# Side-chain swaps in a minibinder against a thiamine ABC transporter ATP-binding protein

The surface covered by this binder consists of loops and adjoining helices on the ATP-binding protein of a bacterial thiamine ABC transporter. It mixes phenylalanines and prolines with polar and charged side chains.

Target sequence: MIEIKKLHIALDDWQLTADLSLAQGQFCALIGPSGAGKSTILNAIAGFLPIGPGQIRINGQDLAPLPPAARPVAMLFQEHNLFAHMSIADNVALGINPSLKLTVAEQGAVAEALDQVGLTDMGNRLPRALSGGQRQRASLARAMLRKKDVLLLDEPFAALGPALRKEMLALVADLSRQNGQTVIMVTHHPEDAKIASDITALVDEGHIAQCGRTDAVFASPCEALKRYLGL

The starting design was a helical minibinder of 80 residues: DDDEDEEAIEFLAYYLGTDDPDYALEILKIFRGSDPDDQFEGLREFAKDKKLDKDDTEELFELYFQFLNHPKLFKEIFKN

Folding the sequences together gives this model.
């Protein structure tokens, strides 16, 4: 599904090299110290950093010649970015039909997305009538309606308290699996990887120092991972 | 500045996959609007005026959300 082969990114006096392969539907967590290159990998996939030919493929398609807008990826944002003058249903509908002239099927998809994130019957409310956690759920519903093959999460839900963050991570993992999406999440919290991911990769000093099934990686951490975890 | 506009125009054109710098410049002017509601309505009007299809309109709004959320990549280029 996702193939990263001999990825090389050089930025001023810093560089990243990476190899990573994900099957369709896998949820990968990138963990590691700040500045190690986690977000650089996401930005390379998203197209914010130039890559060489064949370094990143999604479903066999080389991303290098594709503009970011044509790539089969979506990003979940930290901020809810709901428009205050529009109802929650209209905000969510931007994910499926930005004209907001919805077919009956599209109206049903919006209602289902709201139900999946626990906002049943709240579609007519304005964002100011929702809690911060409910606004995050609405933003997630909008992102999931885009139904891109790959979902990119850069430190998702970092502004939420620990319990709500765990709940939202579990929800994203459940919804992405239901949609058959492949996920790459950057986090500096090892517990996020344990909650949501199938695969964990430790990014350290510009390279992937360990990668494998999440339970196996934490059961037999390499020396770099032990240092990161404080073991 | 003209140098800041050139970098922003080049990035927008790259992101969208267009070779029309005036197209990218119109979007840049909308991004430099006074607040998110004005920016949002400007993008809707732009999409309607250019007769963007559903997919292109979705990617335009995705780019806008990136602009709002990732200041490190966009901060120097898209600041008002």

None of these binders was made or tested, and all structures and binding outcomes are computed predictions. A script chose the swaps, and each design was built on the running best and compared with it. Swaps always refer to binder residues.

1. D37H+E62R changed two acidic residues. D37, in helix 3, hydrogen-bonded to target H85. E62, in helix 4, formed a salt bridge with target R146, hydrogen-bonded to the target's M75 backbone and touched its F77. The design was a poorer predicted binder, so the start remained the running best. It could not be placed reliably on the target. An arginine facing R146 may have been repelled, but neither swap was tried alone.

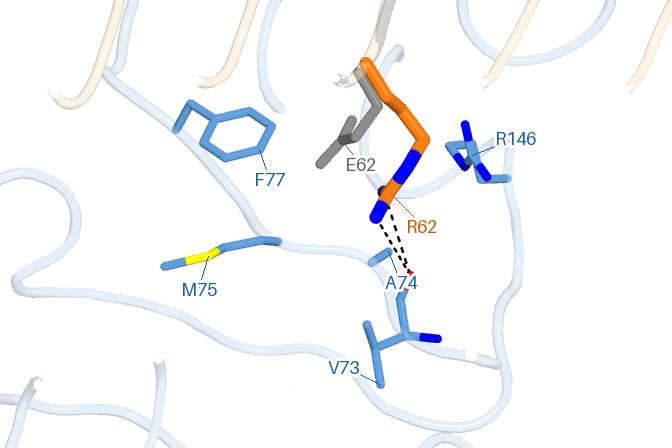
E62R is shown near target M75, F77 and R146, with the old side chain in gray, the new one in orange and target residues in blue. Dashes in these pictures mark polar contacts in a single prediction; the text counts only contacts that most of the models share.

2. E58L replaced a helix 4 glutamate that rested against target P98. The result was a far better predicted binder and became the running best. Leucine kept that contact and also reached target G95, I96 and R146, although binder K54 lost its hydrogen bond to the I96 backbone. A nonpolar side chain probably suited this largely nonpolar niche better than a carboxylate, which is costly to remove from water.

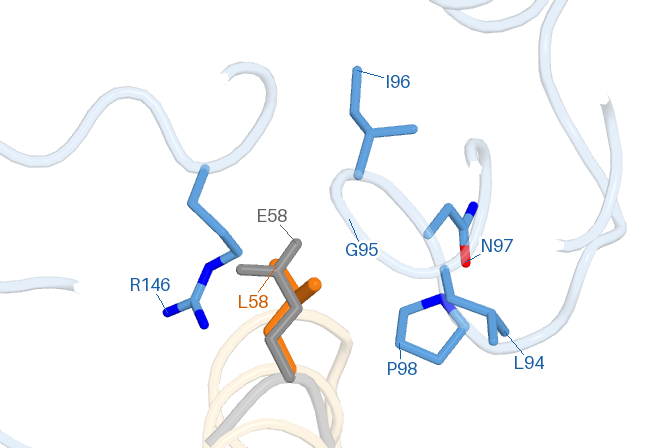
E58L is shown with target G95, I96, P98 and R146.

3. F11I+Y14H altered helix 1, where F11 lay against target F48, and Y14 touched target P68 and hydrogen-bonded to the target's G47 backbone. This gave a poorer predicted binder and was dropped. I11 made no consistent contact, H14 only grazed target P67, and binder Y15 lost its hold on target A69. Binder F67 and H70 gained contacts, but these apparently could not compensate for the shorter reach of helix 1.

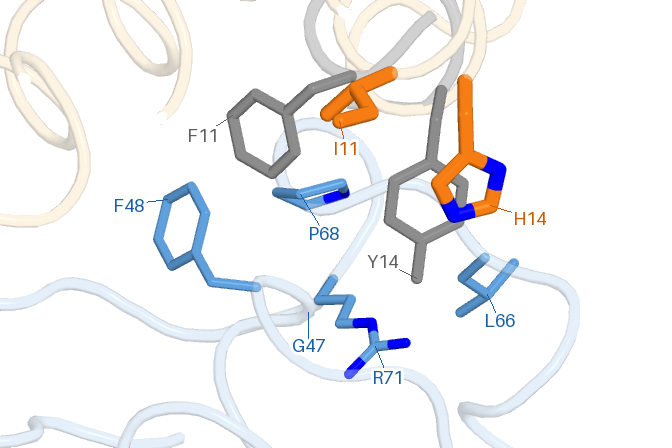
F11I+Y14H is shown with target G47, F48 and P68.

4. Y14R alone replaced the tyrosine that spanned target G47 and P68. It made a poorer predicted binder, leaving the running best unchanged. Arginine still hydrogen-bonded to the G47 backbone but no longer lay against P68, which suggests that the fit of the aromatic ring against proline mattered.

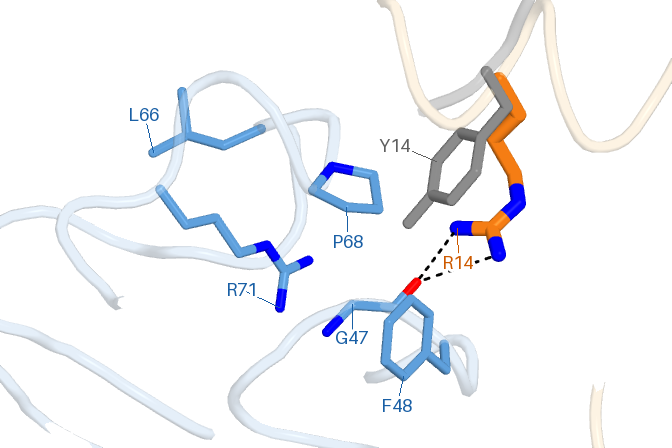
Y14R is shown with target G47, F48, P68 and R71.

5. In F40I+E62D, the outgoing helix 3 phenylalanine touched target F83, M86 and L94, and the glutamate paired with target R146. The pair produced a better predicted binder and was carried forward. I40 retained the F83 and L94 contacts, while D62 kept the salt bridge and also lay against R146. Binder P36, D37 and E41 gained contacts with target F83, A84 and H85, respectively. Smaller side chains may have let helix 3 settle onto that loop, though neither swap can be credited alone.

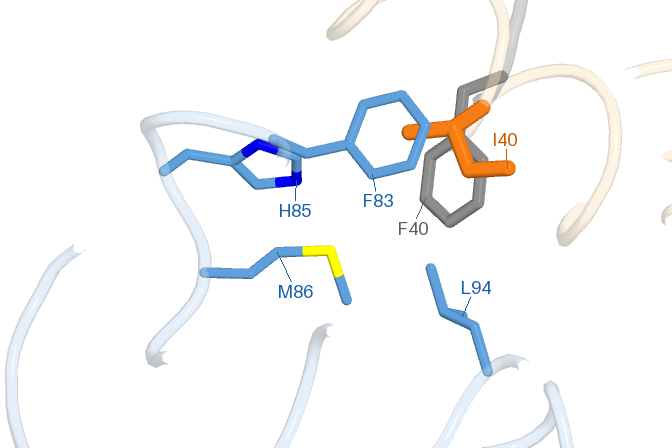
F40I is shown with target F83, H85, M86 and L94.

6. Y14R was applied to the new running best, in which the tyrosine still met target G47 and P68. Again the design was a poorer predicted binder and was set aside. Arginine only brushed target P67 and P68, and binder F11, D37 and I40 each lost a contact. The tyrosine may therefore have helped to seat the binder as a whole.

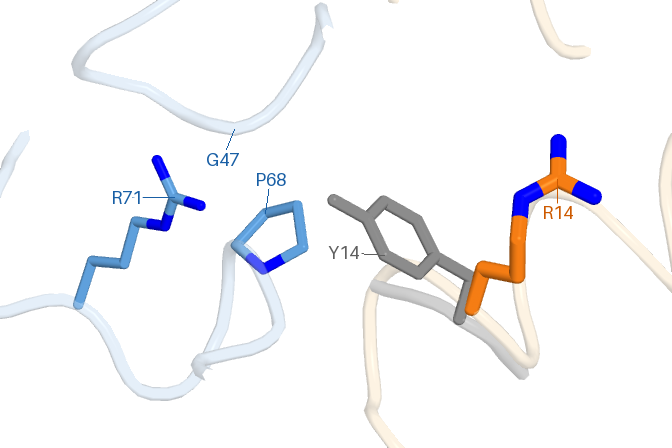
Y14R is shown beside target G47, P68 and R71.

7. Y14R+R44P replaced the same tyrosine together with a helix 3 arginine, which hydrogen-bonded to the backbone of target P98 and S99 and leaned on target L100. A far poorer predicted binder resulted, and neither swap was kept. No dependable bound arrangement emerged. Proline cannot supply arginine's hydrogen bonds and tends to disrupt helices, which plausibly added to the cost of losing Y14.

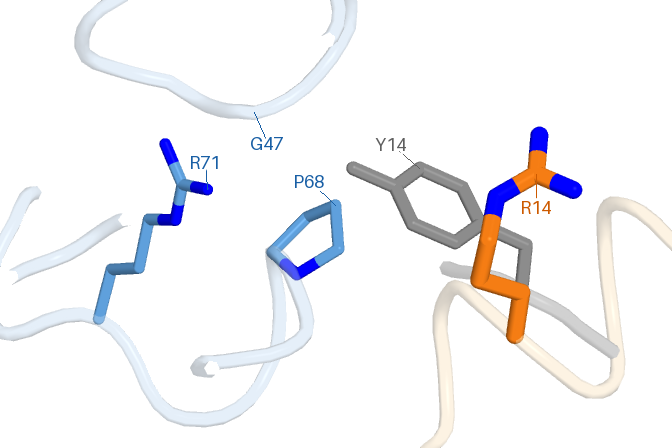
The Y14R swap is shown with target G47, P68 and R71.

8. L16A+I40V+D62N spanned three helices. L16 had skimmed target P67 and A69, I40 had touched target F83 and L94, and D62 had paired with target R146. This design was a far poorer predicted binder and was discarded. A16 had no lasting contact, V40 no longer reached L94, and N62 offered R146 a hydrogen bond in place of the salt bridge. Binder L58 also lost touch with R146. Both the missing charge and the thinner packing could have contributed.

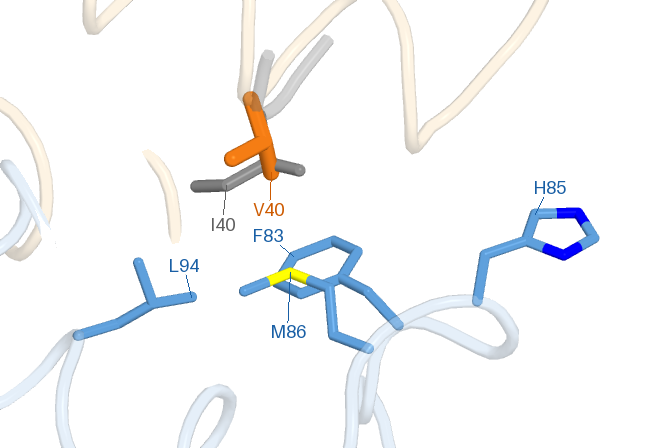
I40V is shown with target F83, M86 and L94.

9. Y15V+K54F replaced a helix 1 tyrosine nestled against target F48, P68 and A69, and a helix 4 lysine that touched target N97 and formed a salt bridge with target E106. The running best stayed in place, as this was a far poorer predicted binder. Its position on the target was too uncertain to assign contacts. Loss of the broad aromatic contact, the charge pair or both may have been responsible.

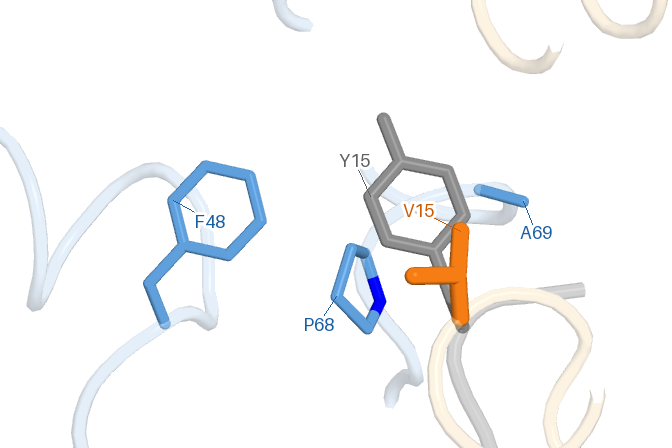
Y15V is shown with target F48, P68 and A69.

10. E59S removed a helix 4 glutamate that touched target A69 and formed salt bridges with target R146 and K148. Predicted binding was essentially unchanged, and the swap was not adopted. Serine hydrogen-bonded to the A69 backbone, and binder Q66 regained contact with target F48. Either the salt bridges contributed little or the new contacts offset their loss.

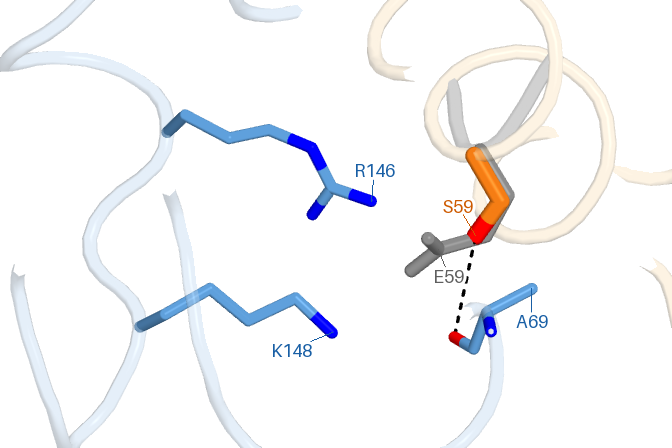
E59S is shown with target A69, R146 and K148.

11. T57S+E59S+Q66V lay entirely in helix 4. T57 had touched target P98, E59 had met target A69, R146 and K148, and Q66 had rested on target M75 and F77. Together the swaps gave a better predicted binder, which became the running best. S57 stayed on P98, S59 made only glancing contacts, and V66 lay against target F48 and F77. Binder F65 also gained contacts with target F77 and N81. Since E59S alone was neutral, the gain probably required at least one of the other swaps. A nonpolar valine against two aromatic rings is a plausible but unproven explanation.

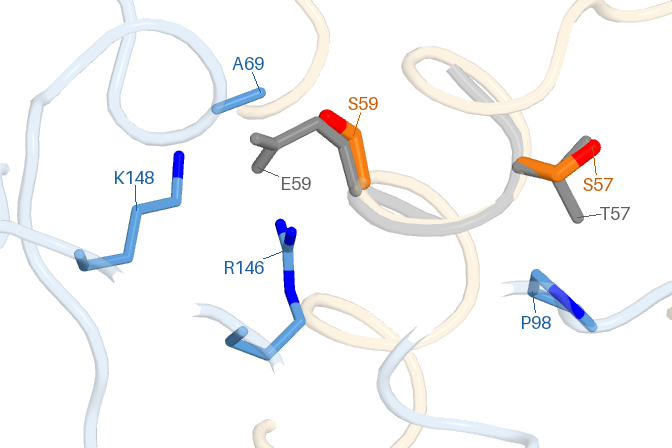
T57S+E59S is shown with target A69, P98, R146 and K148.

12. L73F changed a leucine in the loop after helix 4 that touched target F48. The design was about as good a predicted binder as the running best, and leucine was retained. Phenylalanine met the same F48 and found no further partner, so its larger ring apparently added little.

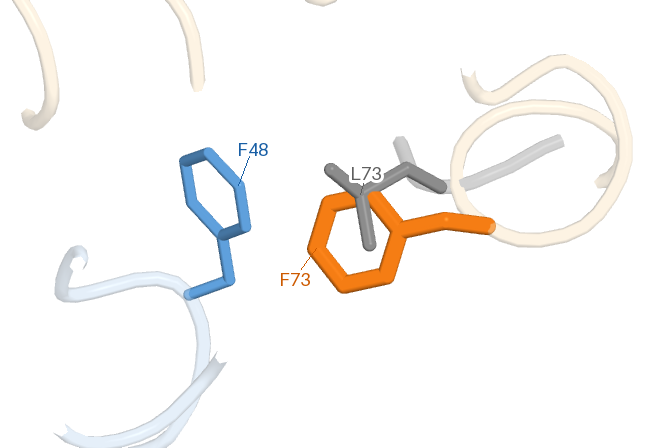
L73F is shown beside target F48.

13. F61V shortened a helix 4 side chain that contacted target L94 and P98. This was a better predicted binder and took over as the running best. Valine touched only P98, while binder I40 gained contact with target M86. Removing the ring may have let neighboring side chains fit more closely, although the contacts alone do not clearly explain the gain.

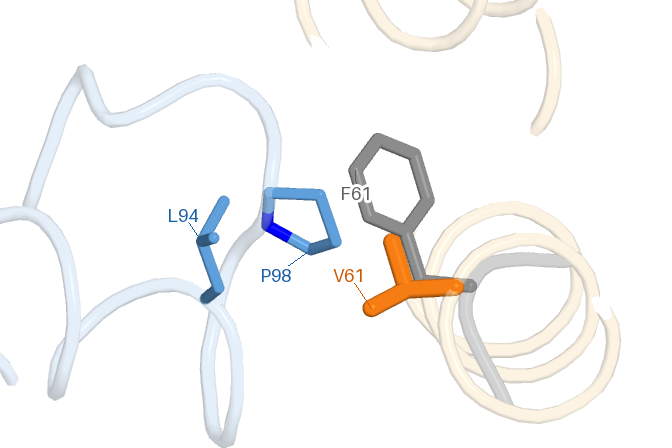
F61V is shown with target L94 and P98.

14. Y14R+F65I replaced the tyrosine at target G47 and P68, along with a helix 4 phenylalanine set among target F77, N81, F83 and R142. The outcome was a poorer predicted binder, which was not kept. R14 made only marginal contacts, and I65 held F77 and N81 but lost F83 and R142. Because Y14R had been unfavorable alone in earlier designs, the cost of F65I remained uncertain.

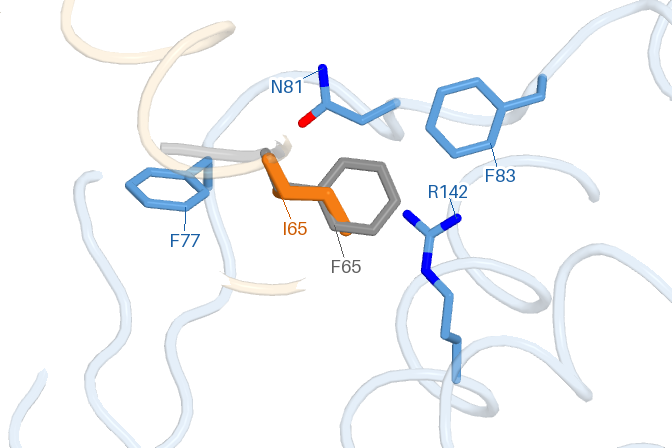
F65I is shown with target F77, N81, F83 and R142.

15. H70Q exchanged a loop histidine that lay against target F77. Predicted binding stayed about level, so the running best did not change. Glutamine preserved the F77 contact, suggesting that this position did not specifically need a ring.

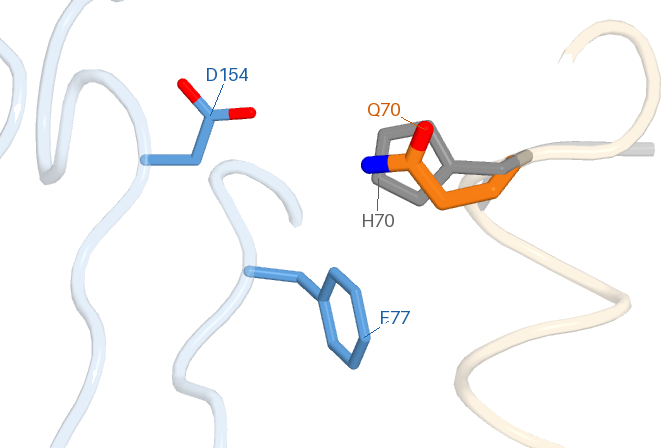
H70Q is shown with target F77 and D154.

16. R44E+D62Y replaced the arginine that held target P98, S99 and L100, and the aspartate paired with target R146. The swaps yielded a far poorer predicted binder and were dropped. E44 merely grazed P98, while Y62 lay against target M75 and R146 without a salt bridge. Binder D37, I40 and L58 also lost contacts. Glutamate cannot donate arginine's hydrogen bonds and tyrosine lacks aspartate's charge, so either swap could have contributed.

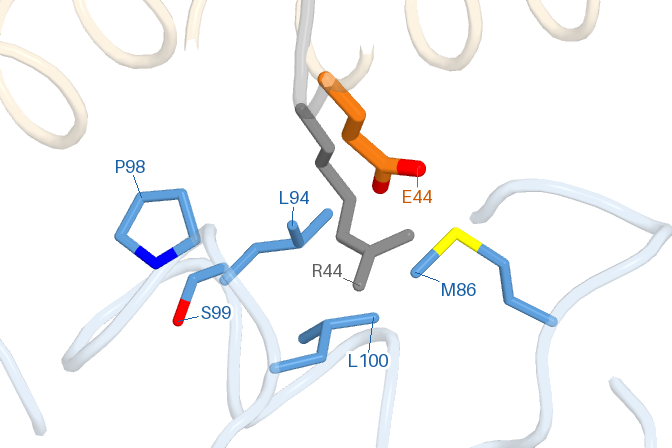
R44E is shown with target P98, S99 and L100.

The best design overall was design 13, a far better predicted binder than the start, with a confidently modelled interface. It carried F40I+T57S+E58L+E59S+F61V+E62D+Q66V.

Final sequence: DDDEDEEAIEFLAYYLGTDDPDYALEILKIFRGSDPDDQIEGLREFAKDKKLDKDDSLSLVDLYFVFLNHPKLFKEIFKN

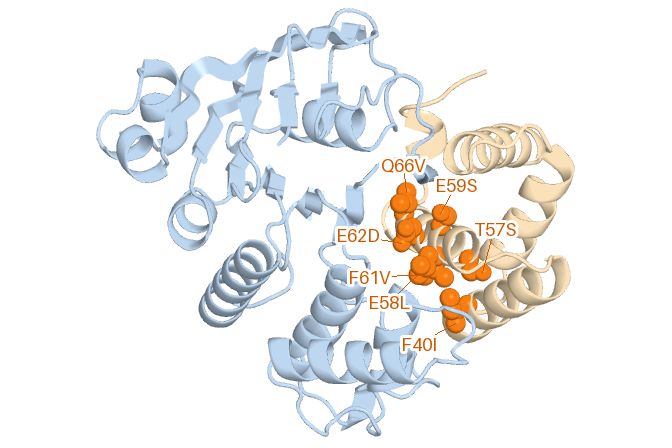
The final complex is shown with the target in pale blue, the binder in pale orange and the side chains that differ from the start as orange spheres.

For this target, the predictions favored aliphatic side chains on helix 4 facing the region around target P98. Leucine at binder position 58 and valine at 61 had the clearest support, since each was introduced alone. Isoleucine at 40, against target F83 and L94, and valine at 66, against target F48 and F77, were favored only as parts of combinations. On helix 1, the predictions favored tyrosine at 14 for target G47 and P68. Aromatic residues at binder positions 11, 15 and 65 also appeared worth keeping, though that evidence came from combined swaps.

Among polar contacts, the favored designs kept an acid at binder position 62 opposite target R146 and an arginine at 44 to bond with the backbone of target P98 and S99. They also retained binder D37 at target H85 and binder K54 at target E106. Binder positions 59, 70 and 73 tolerated the swaps tried. The predictions argued against arginine at 14 and, less directly, against shrinking the helix 1 aromatics, removing the negative charge at 62, or placing proline or glutamate at 44.